# Nanobody design against a Kurthia glutamine amidotransferase

Target, glutamine amidotransferase from Kurthia (possibly one domain of it): MKPIIGVTMQPAKGTQQINNRYITSILEAGGIPLCIPNNTPIDDVLSRLDGLLVIGGDDIHPKFFNEDPLPGLGHVDVARDNSDIAVVHAAIKHTLPLLAICRGEQILNIALGGTLYQDIPRQLPQAIQHKQAADRATQIHSVNIVRETKLSTIVEAESIMTNSFHHQSVKDVASTLTISATTNDHVIEAIEHPNHPFCIGVQWHPEELNDEASKRLFTAFVNACH

Starting nanobody, numbered sequentially along the chain: QVQLVESGGGLVQPGGRLRLSCAASGFTFSFYILQWYRQSPGTERELVAAIGNRRGRTDYGDSVKGRFTISRDNAKTTVYLEMNSLKPEDTATYYCSASSIRHQYWGRGTQVTVSS

A model of the two together, with the target as the first chain:
């Protein structure tokens, strides 16, 4: 029986939506995607799910990591932030496999007590480009994978090329998480929970890529859901 | 340290039954997929059965489907293999294995011999 994977949704003007690439990535890895609308009481449906995918999206309100908003902060949706934080808490409490992508990686961090850079250009002026102008499937920068992490075992490489579509990033990593990838400018590109069977956040968009590392990541995630 | 200790092997007649047990210690049992492998002299080690750690989903080698049943007891940190309708072809050393993303552990094995 194929695992059922709850996928969080992005609000859009009175509706909610999901990019097709998240859905096809789960299907191709052998999972069944089940969309979880924002504000769903997650504890009431968790027994029906084998894993959770927290997707990308807009910025996260700085109040969730005890900061005032800085001038570079983009659009935030506090109800969505609360909803996704609850999803992360439920996944950790019930040891449910979790993959978190882009904004999802940031939610994973702040839900467990970490912090974010609200705007890389303003706060890290020496950083390389992290919001690419190139097409979403173009791999533009290298990501260095930390040895002896779940991520390194999954991707079987010390460095991979990825896409990048973010201006926020993890700043202080939550004490229960460990760094599993960085770019050459030391921006954190992946975090994981060492005391959980599968709880991995990545800052890039593997769902938009067709390379071996992305396939391995989704396969490992879906396999952890069995 | 990590230990996987198999028991329950032995000599049995064709058509007979055996129950193998594997007691585990030294790691968080509920985080690992549990497997049984077997190997006869002159052959490659083959997967017999696997059981997942989340929902307890099972998978079986084609030659044992319908005859063998894998199960796990997380409270006792033990994985089992119920073997029914045993055939001479099932004669092998049976190994317990526990797998996570980063680690795989093996027991020392227990002998099963099916002979008239």
């Amino acid at each position: 029986m194929k695992p059922i994977i709850g996928v969080t949704m992005q609000p859009a003007k009175g509706t909610q939506q999901i990019n097709n690439r998240y859905i096809t990535s789960i299907l191709e890895a052998g999972g069944i995607p089940l969309c979880i609308p924002n504000n769903t009481p997650i504890d009431d449906v968790l027994s029906r799910l084998d894993g959770l995918l927290v997707i990308g999206g807009d910025d996260i309100h700085p109040k969730f990591f005890n900061e005032d908003p800085l001038p570079g902060l983009g659009h935030v949706d506090v109800a969505r932030d609360n909803s996704d934080i609850a999803v992360v808490h439920a996944a950790i409490k019930h040891t449910l496999p979790l993959l978190a992508i882009c904004r999802g990686e940031q939610i994973l961090n702040i839900a467990l007590g970490g912090t974010l850079y609200q705007d890389i250009p303003r706060q890290l002026p020496q950083a390389i480009q992290h919001k690419q102008a190139a097409d979403r499937a173009t791999q533009i920068h290298s990501v260095n994978i930390v040895r002896e992490t779940k991520l390194s075992t999954i991707v079987e490489a010390e460095s991979i090329m990825t896409n990048s579509f973010h201006h926020q990033s993890v700043k202080d990593v939550a004490s229960t998480l460990t760094i599993s990838a960085t770019t050459n400018d030391h921006v954190i590109e992946a975090i994981e929970h060492p005391n959980h069977p599968f709880c991995i956040g990545v800052q890039w968009h593997p769902e938009e890529l067709n390379d071996e590392a992305s396939k391995r990541l989704f396969t490992a995630f879906v396999n952890a859901c069995h | 340290q990590v230990q996987l200790v198999e028991s329950g092997g032995g000599l049995v007649q064709p058509g007979g039954r055996l129950r193998l047990s594997c007691a585990a210690s030294g790691f968080t049992f509920s985080f690992y997929i549990l497997q049984w492998y077997r190997q006869s002299p002159g052959t490659e080690r083959e997967l017999v059965a696997a059981i997942g750690n989340r929902r307890g989903r099972t998978d079986y080698g084609d030659s044992v489907k319908g005859r063998f049943t894998i199960s796990r007891d997380n409270a006792k940190t033990t994985v089992y293999l119920e073997m029914n309708s045993l055939k001479p072809e099932d004669t092998a050393t049976y190994y317990c294995s526990a797998s996570s993303i980063r680690h795989q552990y093996w027991g020392r094995g227990t002998q099963v011999t099916v002979s008239s």

All structures and binding effects here are predictions from evaluating computer-built interfaces, not measurements.

## Round 1: R55N and I101R

The binder's R55, in CDR2, formed a salt bridge with target D50 and hydrogen bonds to the backbone of S47 and L49. Its I101, in CDR3, rested against target K150, T153, I154 and F198.

The modelled interface deteriorated sharply, leaving no reliable binding pose. Asparagine cannot form the salt bridge, and arginine brings charge to a largely hydrophobic patch, so either change could be responsible.

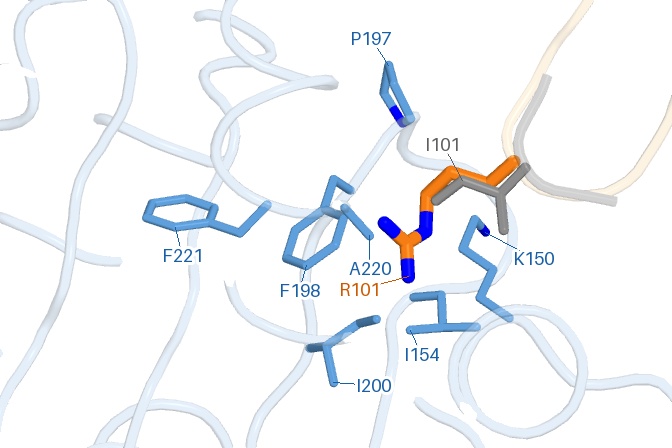
I101R overlaid on the earlier pose near target K150, I154 and F198, with the old side chain gray, the new one orange and target residues blue. Each close-up shows one of several predicted models, with close polar atoms joined by dashes; only those that persist from model to model count as bonds in the text.

## Round 2: R54T and I101L

In CDR2, R54 hydrogen-bonded to the backbone of target L49 and touched L96. I101 occupied the patch around target I154 and F198.

This pair was predicted to be very harmful, and the model could not place the binder with confidence. Threonine probably falls short of L49, while leucine, though hydrophobic, branches differently from isoleucine.

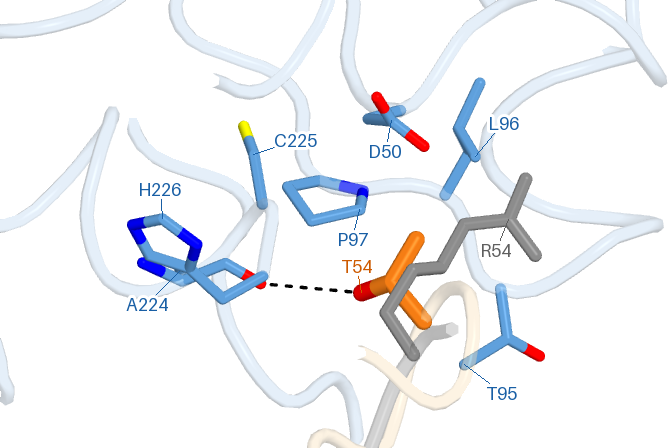
R54T beside target D50, L96 and P97.

## Round 3: R57T and R102M

The binder's R57, in CDR2, bridged to target D50, hydrogen-bonded to the M1 backbone and touched P3 and H226. R102, in CDR3, lay along target E148, T149 and K150, with a hydrogen bond to the E148 backbone.

The modelled interface improved, and this variant became the current lead, carrying both changes forward. T57 touched only target H226, and M102 kept the same three neighbours without the hydrogen bond. The binder's R55 also lost its backbone hydrogen bonds. These losses do not explain the gain, although methionine may sit more comfortably than arginine beside the positive target K150.

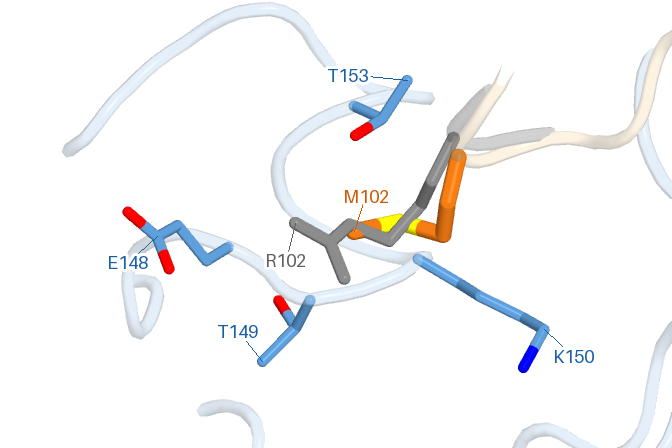
R102M alongside target E148, T149 and K150.

## Round 4: N53H, R55L and I101D

In the current lead, CDR2's N53 only grazed target P197 and H226. R55 paired with target D50 and touched H226, while I101 held its hydrophobic patch.

Together the changes were predicted to be severely harmful, and no dependable pose emerged. Removing a salt bridge and pressing a carboxylate against nonpolar groups are both plausible causes.

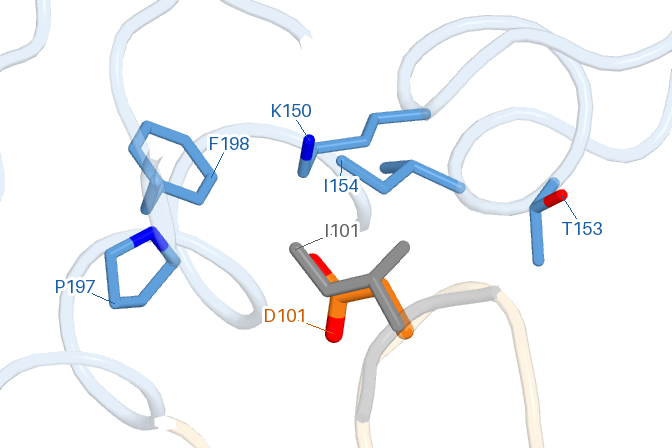
I101D overlaid on the earlier pose near target K150, I154 and F198.

## Round 5: R54N and I101N

The binder's R54 still reached the target's L49 backbone, and now also contacted C225 and H226, sharing a main-chain hydrogen bond with the latter. I101 remained against target I154 and F198.

A large deterioration of the modelled interface followed, with the binder's placement uncertain. Asparagine likely offers too little reach at 54 and too much polarity at 101.

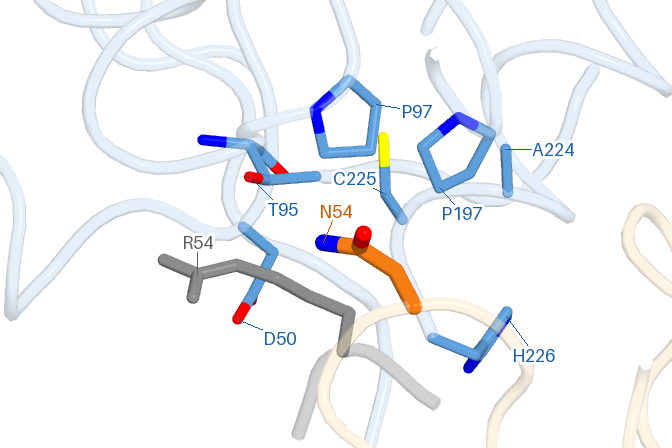
R54N near target D50, C225 and H226.

## Round 6: F31P and R55E

F31, in CDR1, leaned on target T95, N195 and P197, and R55 supplied a positive partner for target D50.

The prediction was of great harm, without a credible pose. Glutamate would be expected to repel D50, while proline removes the aromatic ring and constrains the loop.

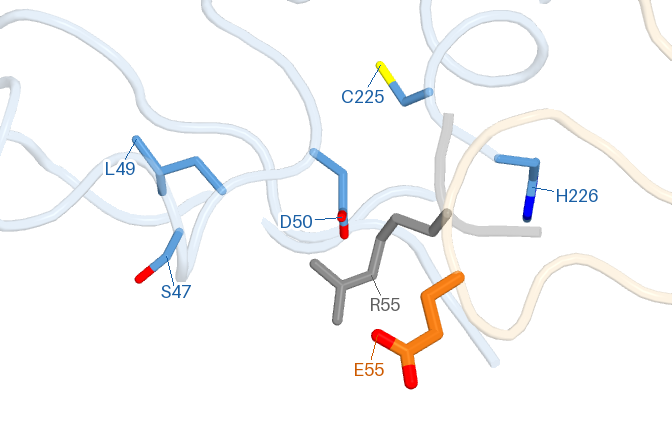
R55E overlaid on the earlier pose near target L49, D50 and H226.

## Round 7: G52P, R54M and I101K

CDR2's G52 made marginal contact with target H226. R54 hydrogen-bonded to target L49 and H226, and I101 covered the I154 and F198 patch.

Relative to the current lead, the modelled interface deteriorated greatly, and no trustworthy arrangement was found. Proline may distort CDR2, methionine lacks arginine's side-chain hydrogen-bond donors, and lysine adds charge near target K150.

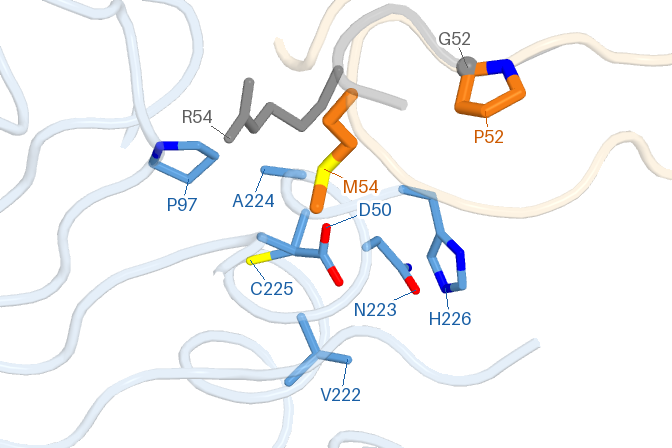
R54M and G52P overlaid on the earlier pose near target D50, C225 and H226.

## Round 8: R54K and G56P

The binder's R54 linked the target's L49 backbone with C225 and H226. Nearby in CDR2, G56 just brushed H226.

These changes were predicted to be strongly harmful. K54 touched only target L96, losing both hydrogen bonds, and P56 made no consistent contact. Positive charge alone may be insufficient at 54, but proline could equally have bent the loop away.

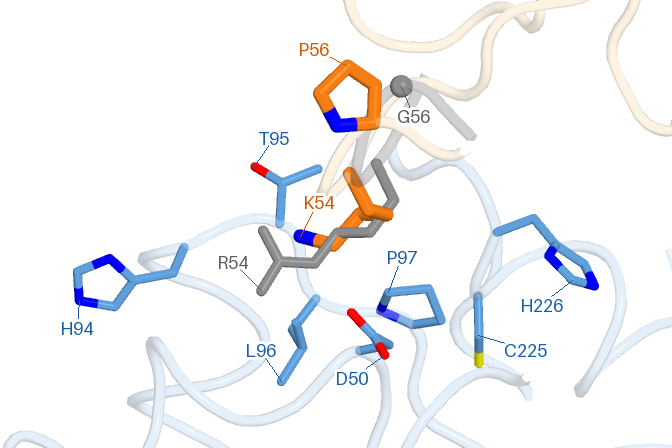
R54K and G56P near target D50, L96 and H226.

## Round 9: I33V, R55K and Q104R

Neither I33 in CDR1 nor Q104 in CDR3 touched the target consistently. R55 contacted target H226 and formed the D50 salt bridge.

The combination was predicted to be helpful, and all three changes passed into the current lead. K55 preserved the salt bridge and the H226 contact, adding a main-chain hydrogen bond with H226, while V33 and R104 still had no stable target contact. Lysine may let the loop settle better against the target's last residue, though indirect effects of the other changes cannot be excluded.

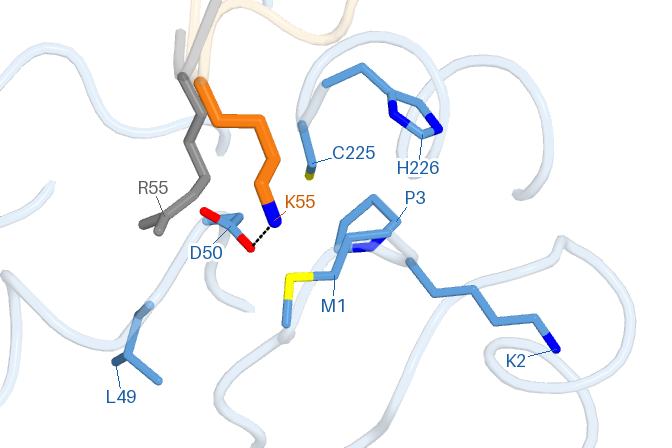
R55K beside target D50 and H226.

## Round 10: F31L, R54E and I101Q

In the current lead, F31 touched target T95 and P197. R54 hydrogen-bonded to the target's L49 backbone and lay against L96, P97 and C225. I101 kept its usual patch.

The modelled interface deteriorated badly and yielded no convincing pose. Glutamate cannot donate a side-chain hydrogen bond to a backbone carbonyl, and the other changes probably weakened nonpolar contacts.

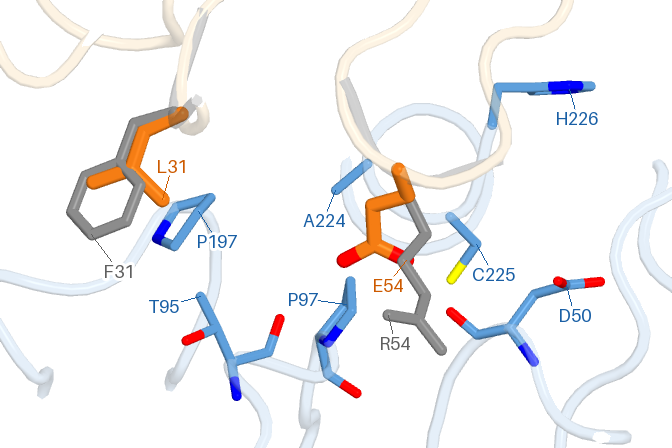
R54E and F31L overlaid on the earlier pose near target D50, T95 and P197.

## Round 11: F31H, K55D and T57N

The binder's F31 met target T95 and P197, K55 paired with target D50, and T57 now hydrogen-bonded to target H226.

Substantial harm was predicted, with the pose unresolved. Aspartate facing D50 is an obvious suspect, echoing round 6, but neither round isolated the charge reversal.

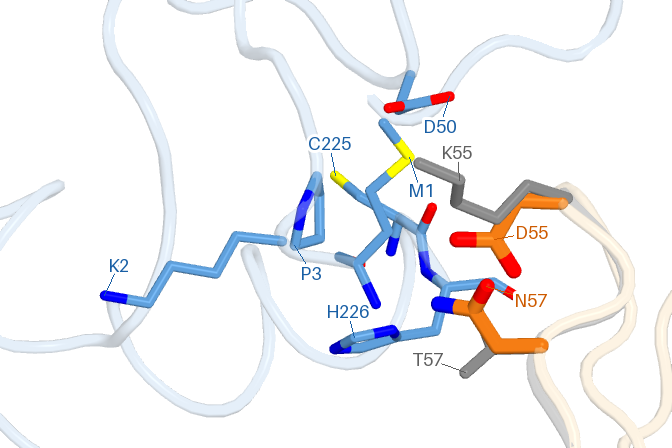
K55D and T57N overlaid on the earlier pose near target D50 and H226.

## Round 12: F31M, T57L and M102H

F31 sat against target T95 and P197, T57 bonded to target H226, and M102 ran along target E148, T149 and K150.

Here the modelled interface deteriorated markedly, and the binder had no well-defined position. Possible causes include losing the flat ring at 31, the hydroxyl at 57 or the flexible chain at 102.

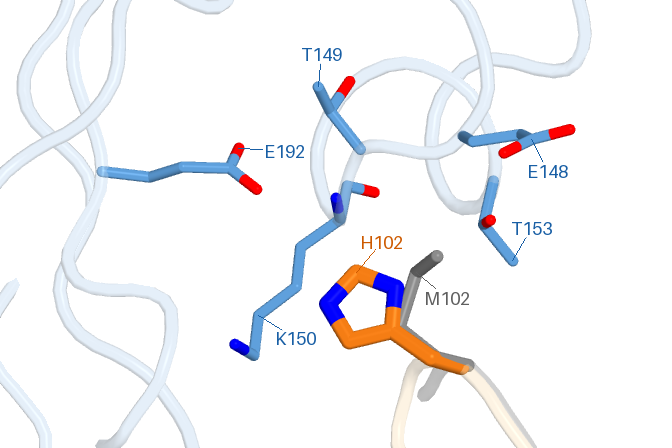
M102H overlaid on the earlier pose near target E148, T149 and K150.

## Round 13: R54Y and K55L

The binder's R54 engaged target L49, L96, P97 and C225, while K55 engaged D50 and H226.

Replacing both was predicted to be highly harmful, and no reliable pose remained. Stripping two positive charges from beside the acidic D50 probably undermined CDR2's hold.

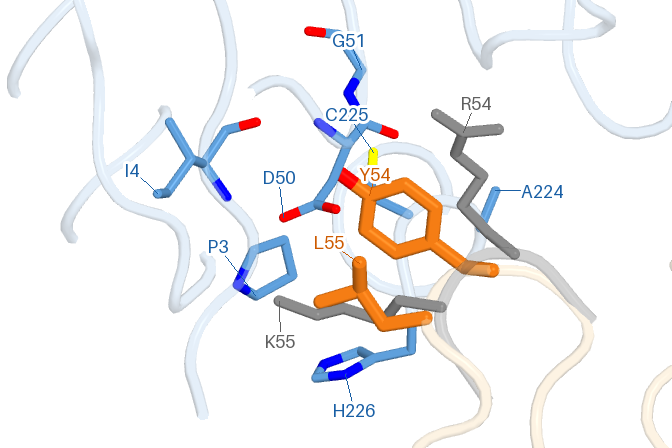
R54Y and K55L overlaid on the earlier pose near target D50, C225 and H226.

## Round 14: T57V and I101V

T57 hydrogen-bonded to target H226, and I101 contacted target K150, T153, I154 and F198.

The modelled interface deteriorated steeply, again without a dependable pose. Valine mimics threonine's shape but lacks its hydroxyl, and is one carbon smaller than isoleucine. Either small loss may have mattered.

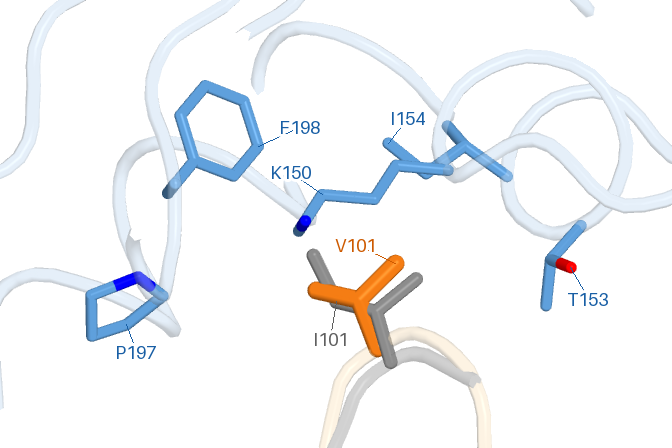
I101V near target T153, I154 and F198.

## The final design

The best design overall came from round 9 and carried I33V, R55K, R57T, R102M and Q104R. Its modelled interface was greatly improved over the start, although confidence in it was only moderate.

Final sequence: QVQLVESGGGLVQPGGRLRLSCAASGFTFSFYVLQWYRQSPGTERELVAAIGNRKGTTDYGDSVKGRFTISRDNAKTTVYLEMNSLKPEDTATYYCSASSIMHRYWGRGTQVTVSS

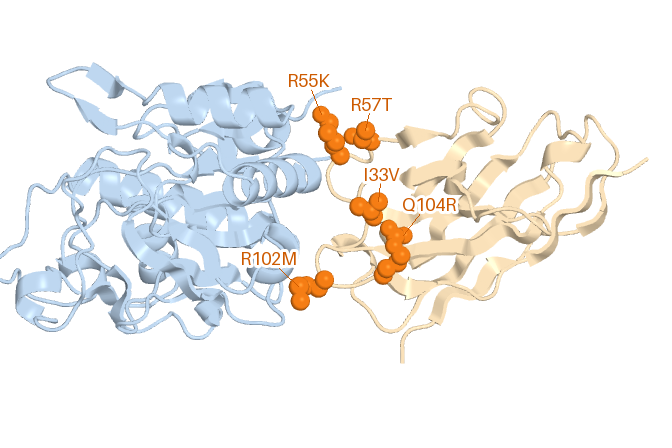
The whole final complex, with the target pale blue, the binder pale orange and side chains that differ from the start as orange spheres.

## What this target wants from a binder

In CDR2, the predictions favor arginine at 54 to reach the target's L49 backbone, a positive residue at 55 (lysine in the best design) to pair with target D50, and threonine at 57 to hydrogen-bond with target H226.

Elsewhere they favor nonpolar contacts: phenylalanine at 31 against target T95 and P197, isoleucine at 101 against target K150, T153, I154 and F198, and flexible methionine at 102 along target E148 to K150.

They disfavor acidic or neutral residues at 54 and 55, prolines at the tested loop positions, and polar or charged residues at 101. Even variants with conservative replacements of R54 or I101 fared poorly in the models. Because every round combined changes, these preferences remain inferences rather than isolated effects.